Nanobody design against a cyanobacterial-group C-methyltransferase domain protein

The target was a C-methyltransferase domain-containing protein from the Cyanobacteriota/Melainabacteria group, possibly represented here by a single domain. The binder was a 121-residue nanobody. No experiments stood behind the structures or binding outcomes below; all were predictions.

Target sequence: MIKGIKMQYFEEFLKKINFEKQLKKMAKVYKNKKILIYGAGSFYEVLHSNYDLSCLNIIGISDKNKTAGNVQTLYGYPAIKPGDIKKINPDVILVGLPDPIYLIEALKIDYSGIKIAPLVNKDRIEFLREILKI

Starting nanobody: QVQLVESGGGLVQAGGSLRLSCAASGFTISNKYIHWYRQAPGKEREWVAAIFGRIGYTHYADSVKGRFTISRDNAKNTVYLQMNSLKPEDTAVYYCNVYGTRSLGGRSSYWGQGTQVTVSS

The site on the target comprised a helical stretch around His48 and loop segments spanning Tyr51 to Gly60 and Gln72 to Pro78. Numbering ran sequentially along each chain rather than following an antibody scheme. Each trial was made on, and compared with, the best design up to that point, called the template.

Trial 1 combined R54K and Y57F in CDR2, and the predicted effect was weaker binding. The binder's Arg54 had hydrogen-bonded to the target's Ser54 backbone and to Asn57. Lysine kept the Asn57 bond but exchanged the Ser54 backbone for that of Cys55, while Phe57 still touched target Ile59 but lost Lys34. Lysine offers a less extensive array of donors than arginine, a possible cause that this pair could not isolate. The template was unchanged.

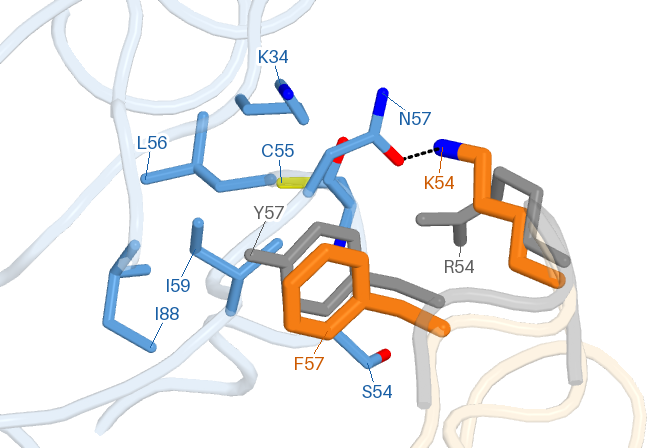
R54K and Y57F near target Lys34, Ser54, Cys55, Asn57 and Ile59, with old side chains gray, new ones orange and target residues blue. Throughout, dashed lines are the polar contacts of just the one model drawn; a bond that most other predictions lack is treated as absent in the text.

Bearing H59F, also in CDR2, the binder of trial 2 was predicted to bind less strongly. Histidine had rested on the target's Pro78, and phenylalanine reached Ile80 and Ile88 as well. The added hydrophobic contact did not explain the decline, though the larger ring may have fitted poorly. His59 stayed.

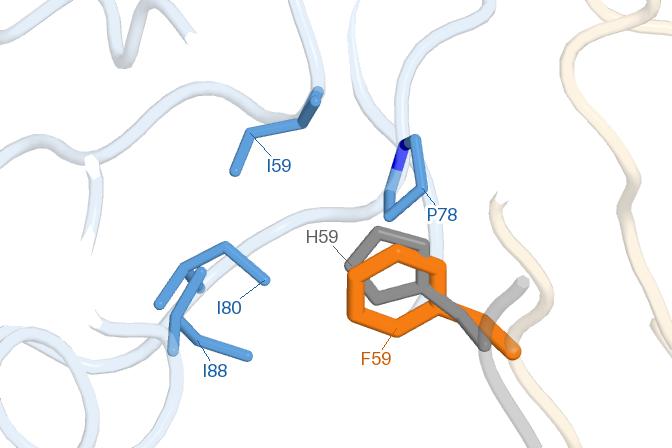
H59F with target Ile59, Pro78, Ile80 and Ile88.

Following R102A and G106P in CDR3, the binder of trial 3 was predicted to bind more strongly. Alanine gave up arginine's hydrogen bond to the target's Asn50 backbone but lay against Asn50 and Tyr51. Gly106 had made no lasting contact, whereas Pro106 touched target Ser49 and hydrogen-bonded to His48 through its backbone. The binder's Arg54 also gained bonds to the Cys55 and Leu56 backbones. Proline may have stiffened the loop and alanine let it settle closer, but neither could be credited alone. Both entered the template.

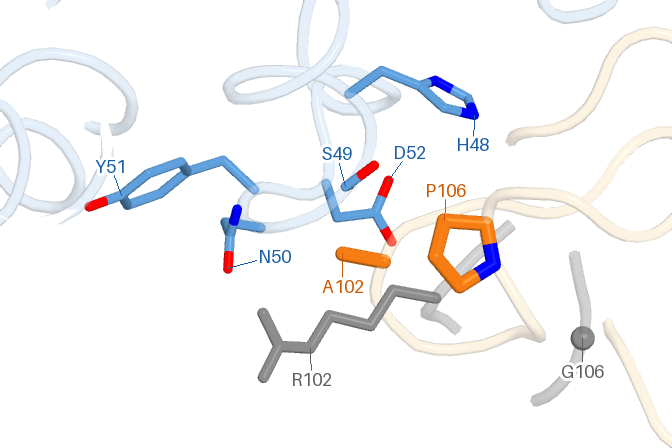
R102A and G106P along target His48 to Asp52.

Trial 4 paired I55V in CDR2 with P106R, and the expected result was binding neither stronger nor weaker. Valine touched the target's Asn57 as isoleucine had. Arg106 lost proline's contacts, and the salt bridge from binder Arg107 to target Glu45 disappeared. New contacts from binder Tyr57 and His59 to the target's Asn57–Ile59 stretch may have compensated. Neither substitution was kept.

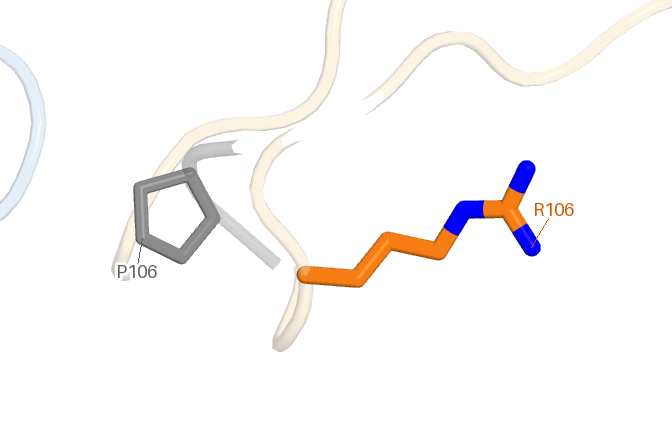
P106R, with the old binder laid onto the new pose and no target residue close enough to be drawn.

With N31L and H35S in CDR1, the binder of trial 5 was predicted to bind far less strongly. Asn31 had touched the target's Ser54, while His35 lay against Thr73 and hydrogen-bonded to the Gly76 backbone. The variant could not be placed reliably on the target. Serine was plausibly too short to reach Gly76, although leucine beside a polar residue could also have contributed. Both were discarded.

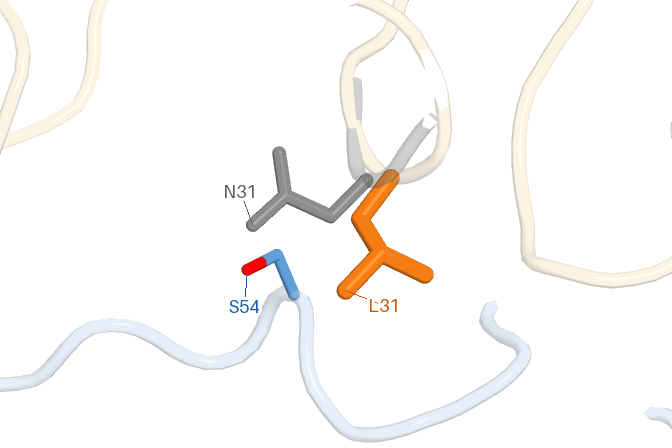
N31L near target Ser54, with the variant laid onto the earlier design's pose.

Following A102Q in trial 6, modelled binding was weaker. Glutamine retained alanine's contacts with target Asn50 and Tyr51 and added Ser49, but formed no hydrogen bond. A longer polar side chain without a partner may have cost more in lost solvation and mobility than it gained in contact. Ala102 remained.

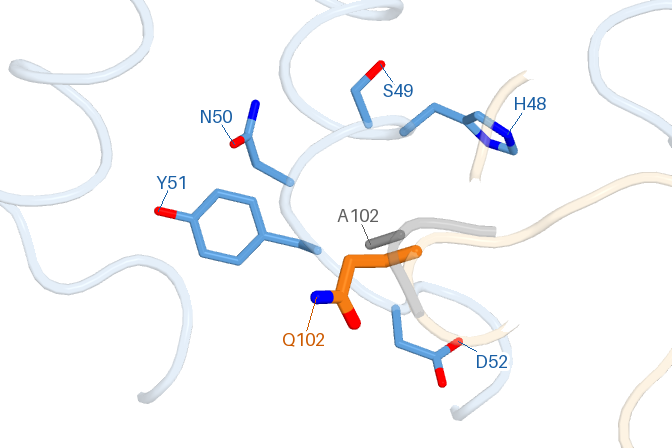
A102Q along target His48 to Asp52.

Trial 7 made Y57F alone, and the computed effect was essentially unchanged binding. Phenylalanine sat against the target's Lys34 and Ile59 just as tyrosine had, so the hydroxyl appeared dispensable. This pointed to R54K as the likelier problem in trial 1, although the template had since changed. Tyr57 was retained.

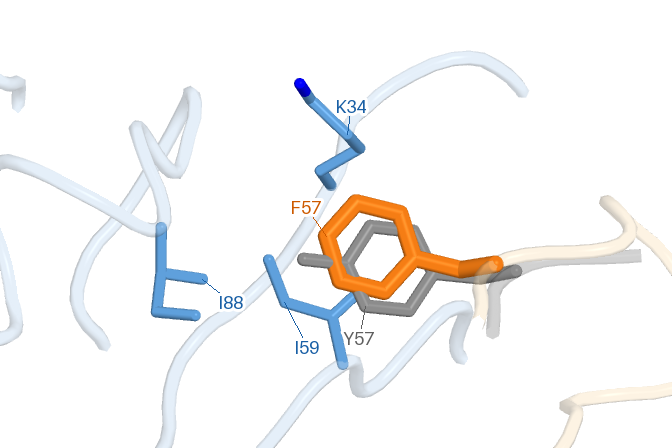
Y57F with target Lys34, Ile59 and Ile88.

Bearing Y33G in CDR1 and R107T in CDR3, the binder of trial 8 was predicted to bind far less strongly, and no dependable pose emerged. Tyr33 had hydrogen-bonded to the backbone of target Ile58 and Ile59 and nestled against Ile59, Tyr77 and Pro78. Glycine could supply none of this, and threonine could not replace Arg107's salt bridge to Glu45. Either loss might have been responsible, and the template stood.

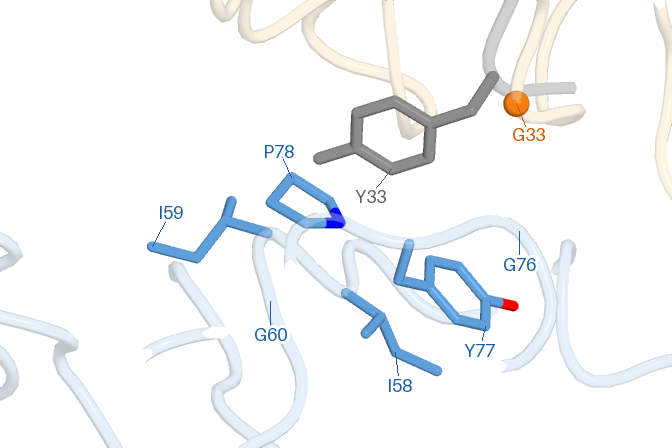
Y33G with target Ile58 to Gly60 and Gly76 to Pro78.

Following H35W in trial 9, predicted binding was much weaker, with no trustworthy arrangement of the complex. Tryptophan can also donate a hydrogen bond, but its double ring probably did not fit where histidine met the target's Thr73 and Gly76 backbone. Together with trial 5, this suggested a position needing both the right size and a well-placed donor. His35 stayed.

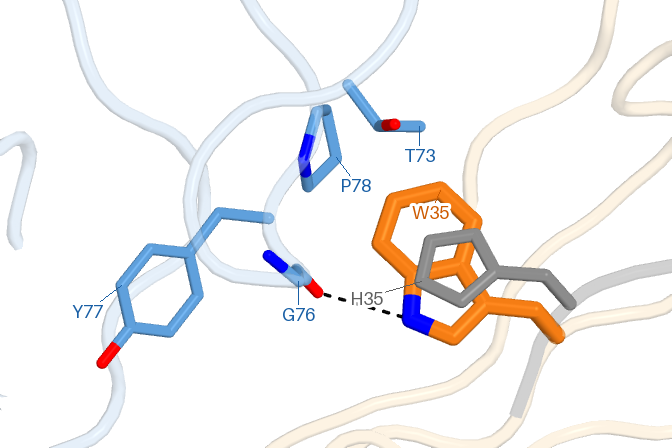
H35W with target Thr73, Gly76, Tyr77 and Pro78.

Trial 10 introduced R54N and Y57R, and the expected effect was far weaker binding, with the binder's position left uncertain. Asparagine was presumably too short to reproduce Arg54's bonds to the target backbone from Ser54 to Leu56 and to Asn57. Arg57, meanwhile, put a positive charge where an aromatic ring had met target Lys34 and Ile59. The two effects could not be separated, and neither substitution was adopted.

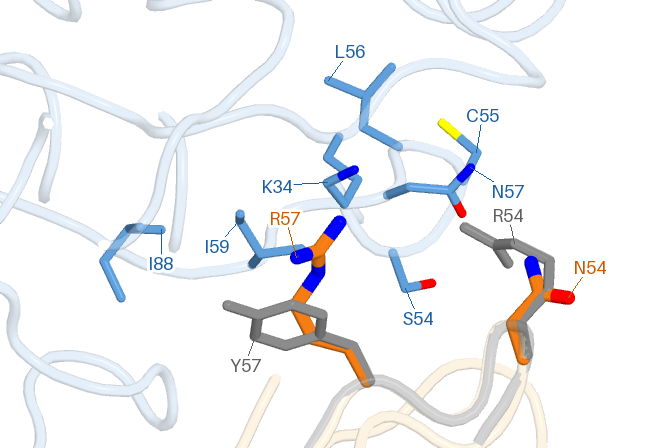
R54N and Y57R near target Lys34, Ser54 to Asn57 and Ile59, with the variant laid onto the earlier design's pose.

Carrying H59V, the binder of trial 11 was predicted to bind more strongly. Valine kept histidine's contact with the target's Pro78. Elsewhere, binder Tyr33 lost its hold on Ile59 and Tyr57 lost Lys34, so the contacts did not account for the gain. Given the result with phenylalanine, a compact nonpolar side chain may simply have suited the proline surface better than a ring. Val59 joined the template.

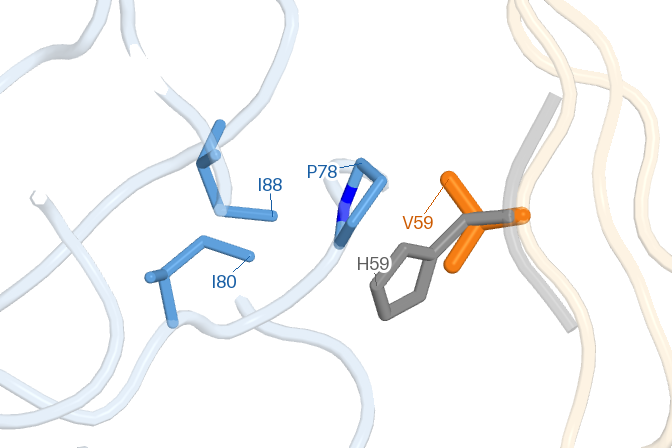
H59V with target Pro78, Ile80 and Ile88.

Following Y57Q in trial 12, the binder was expected to bind far more weakly, and its pose could not be established. Tyr57 had been lying against the target's Ile59. Since phenylalanine had been tolerated here, the likely requirement was a broad nonpolar face over that isoleucine, which a flexible polar amide could not provide. Tyrosine was kept.

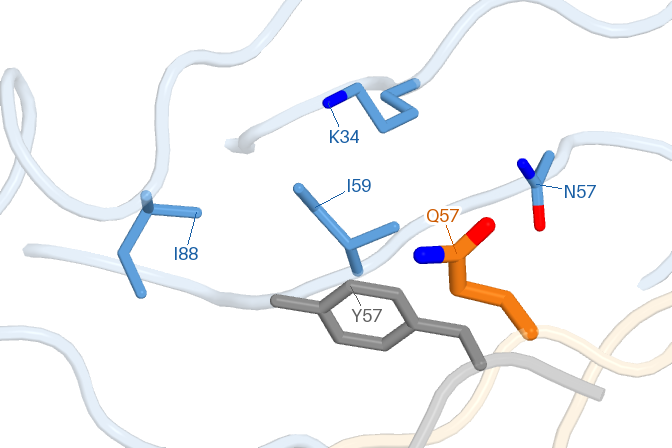
Y57Q with target Lys34, Asn57, Ile59 and Ile88.

Trial 13 combined K32Y in CDR1 with T101N in CDR3, and the predicted effect was stronger binding. Neither lysine nor tyrosine at position 32 made persistent contact with the target. Thr101 had only grazed target His48 and Asp52, whereas Asn101 hydrogen-bonded to Asp52, and the binder's Ala102 gained a backbone-to-backbone bond with His48. An amide donor suits a carboxylate, but an indirect contribution from Tyr32 could not be excluded. Both were carried forward.

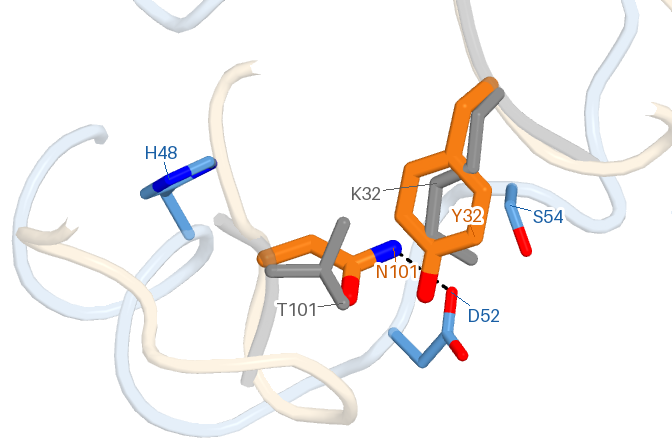
T101N and K32Y with target His48, Asp52 and Ser54.

Bearing S103D in CDR3, the binder of trial 14 was predicted to bind far less strongly. Ser103 had touched and hydrogen-bonded to the target's Asp52, while aspartate made no stable contact. Binder Arg54 also lost Cys55, and Pro106 lost its bond to His48. Repulsion between the two carboxylates probably displaced the loop and disturbed its neighbours. Ser103 remained.

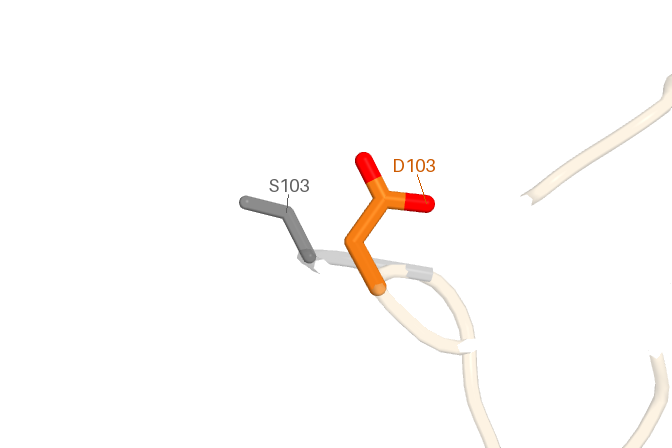
S103D, with the old binder laid onto the new pose and no target residue near enough to be drawn.

Following V59Y and P106T in trial 15, predicted binding was far weaker, and no credible pose was found. Val59 had rested on the target's Pro78, and Pro106 had lain against His48 and Ser49 with a backbone bond to His48. Tyrosine restored a bulky ring where phenylalanine had fared poorly, while threonine removed proline's constraint. Because proline had been replaced without net cost in trial 4, tyrosine was the likelier cause, though this was not isolated. Both were dropped.

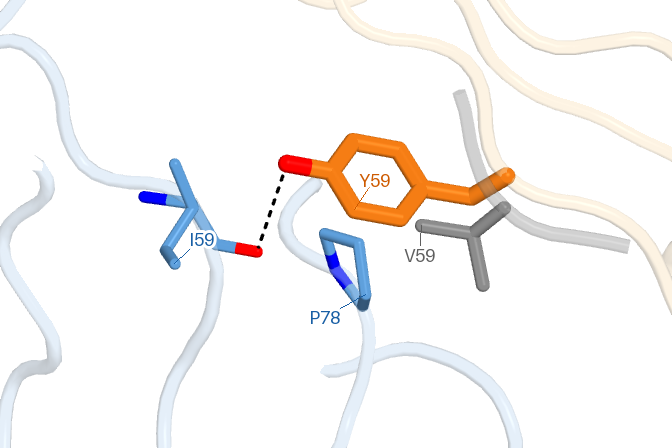
V59Y with target Ile59 and Pro78.

The best design overall came from trial 13 and carried K32Y, H59V, T101N, R102A and G106P. It was predicted to bind far more strongly than the starting nanobody, with a confidently modelled interface.

Final nanobody: QVQLVESGGGLVQAGGSLRLSCAASGFTISNYYIHWYRQAPGKEREWVAAIFGRIGYTVYADSVKGRFTISRDNAKNTVYLQMNSLKPEDTAVYYCNVYGNASLGPRSSYWGQGTQVTVSS

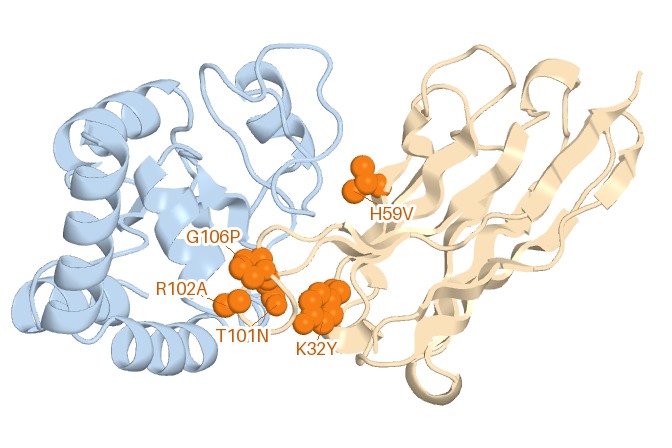
The whole final complex, with the target pale blue, the binder pale orange and side chains differing from the start as orange spheres.

Overall, the predictions favored a binder that paired hydrogen bonds to the target's loop backbone with closely fitted nonpolar surfaces. Binder Tyr33 addressed target Ile58, Tyr77 and Pro78, His35 met Gly76, and the long Arg54 side chain spanned Ser54 to Asn57. Position 57 favored an aromatic ring over target Ile59, and position 59 a small hydrophobe on Pro78. Binder Tyr37, Trp47, Phe52 and Tyr99 also contacted the target but were never varied.

In CDR3, the predictions favored neutral donors at 101 and 103 facing target Asp52 and a small residue at 102. Pro106 beside His48 and Arg107 opposite Glu45 completed the interface, though neither was tested alone. The changes to avoid were a negative charge near Asp52, large rings at 35 or 59, glutamine at 57 or 102 and, on less direct evidence, shortening the side chains at 33, 35 or 54.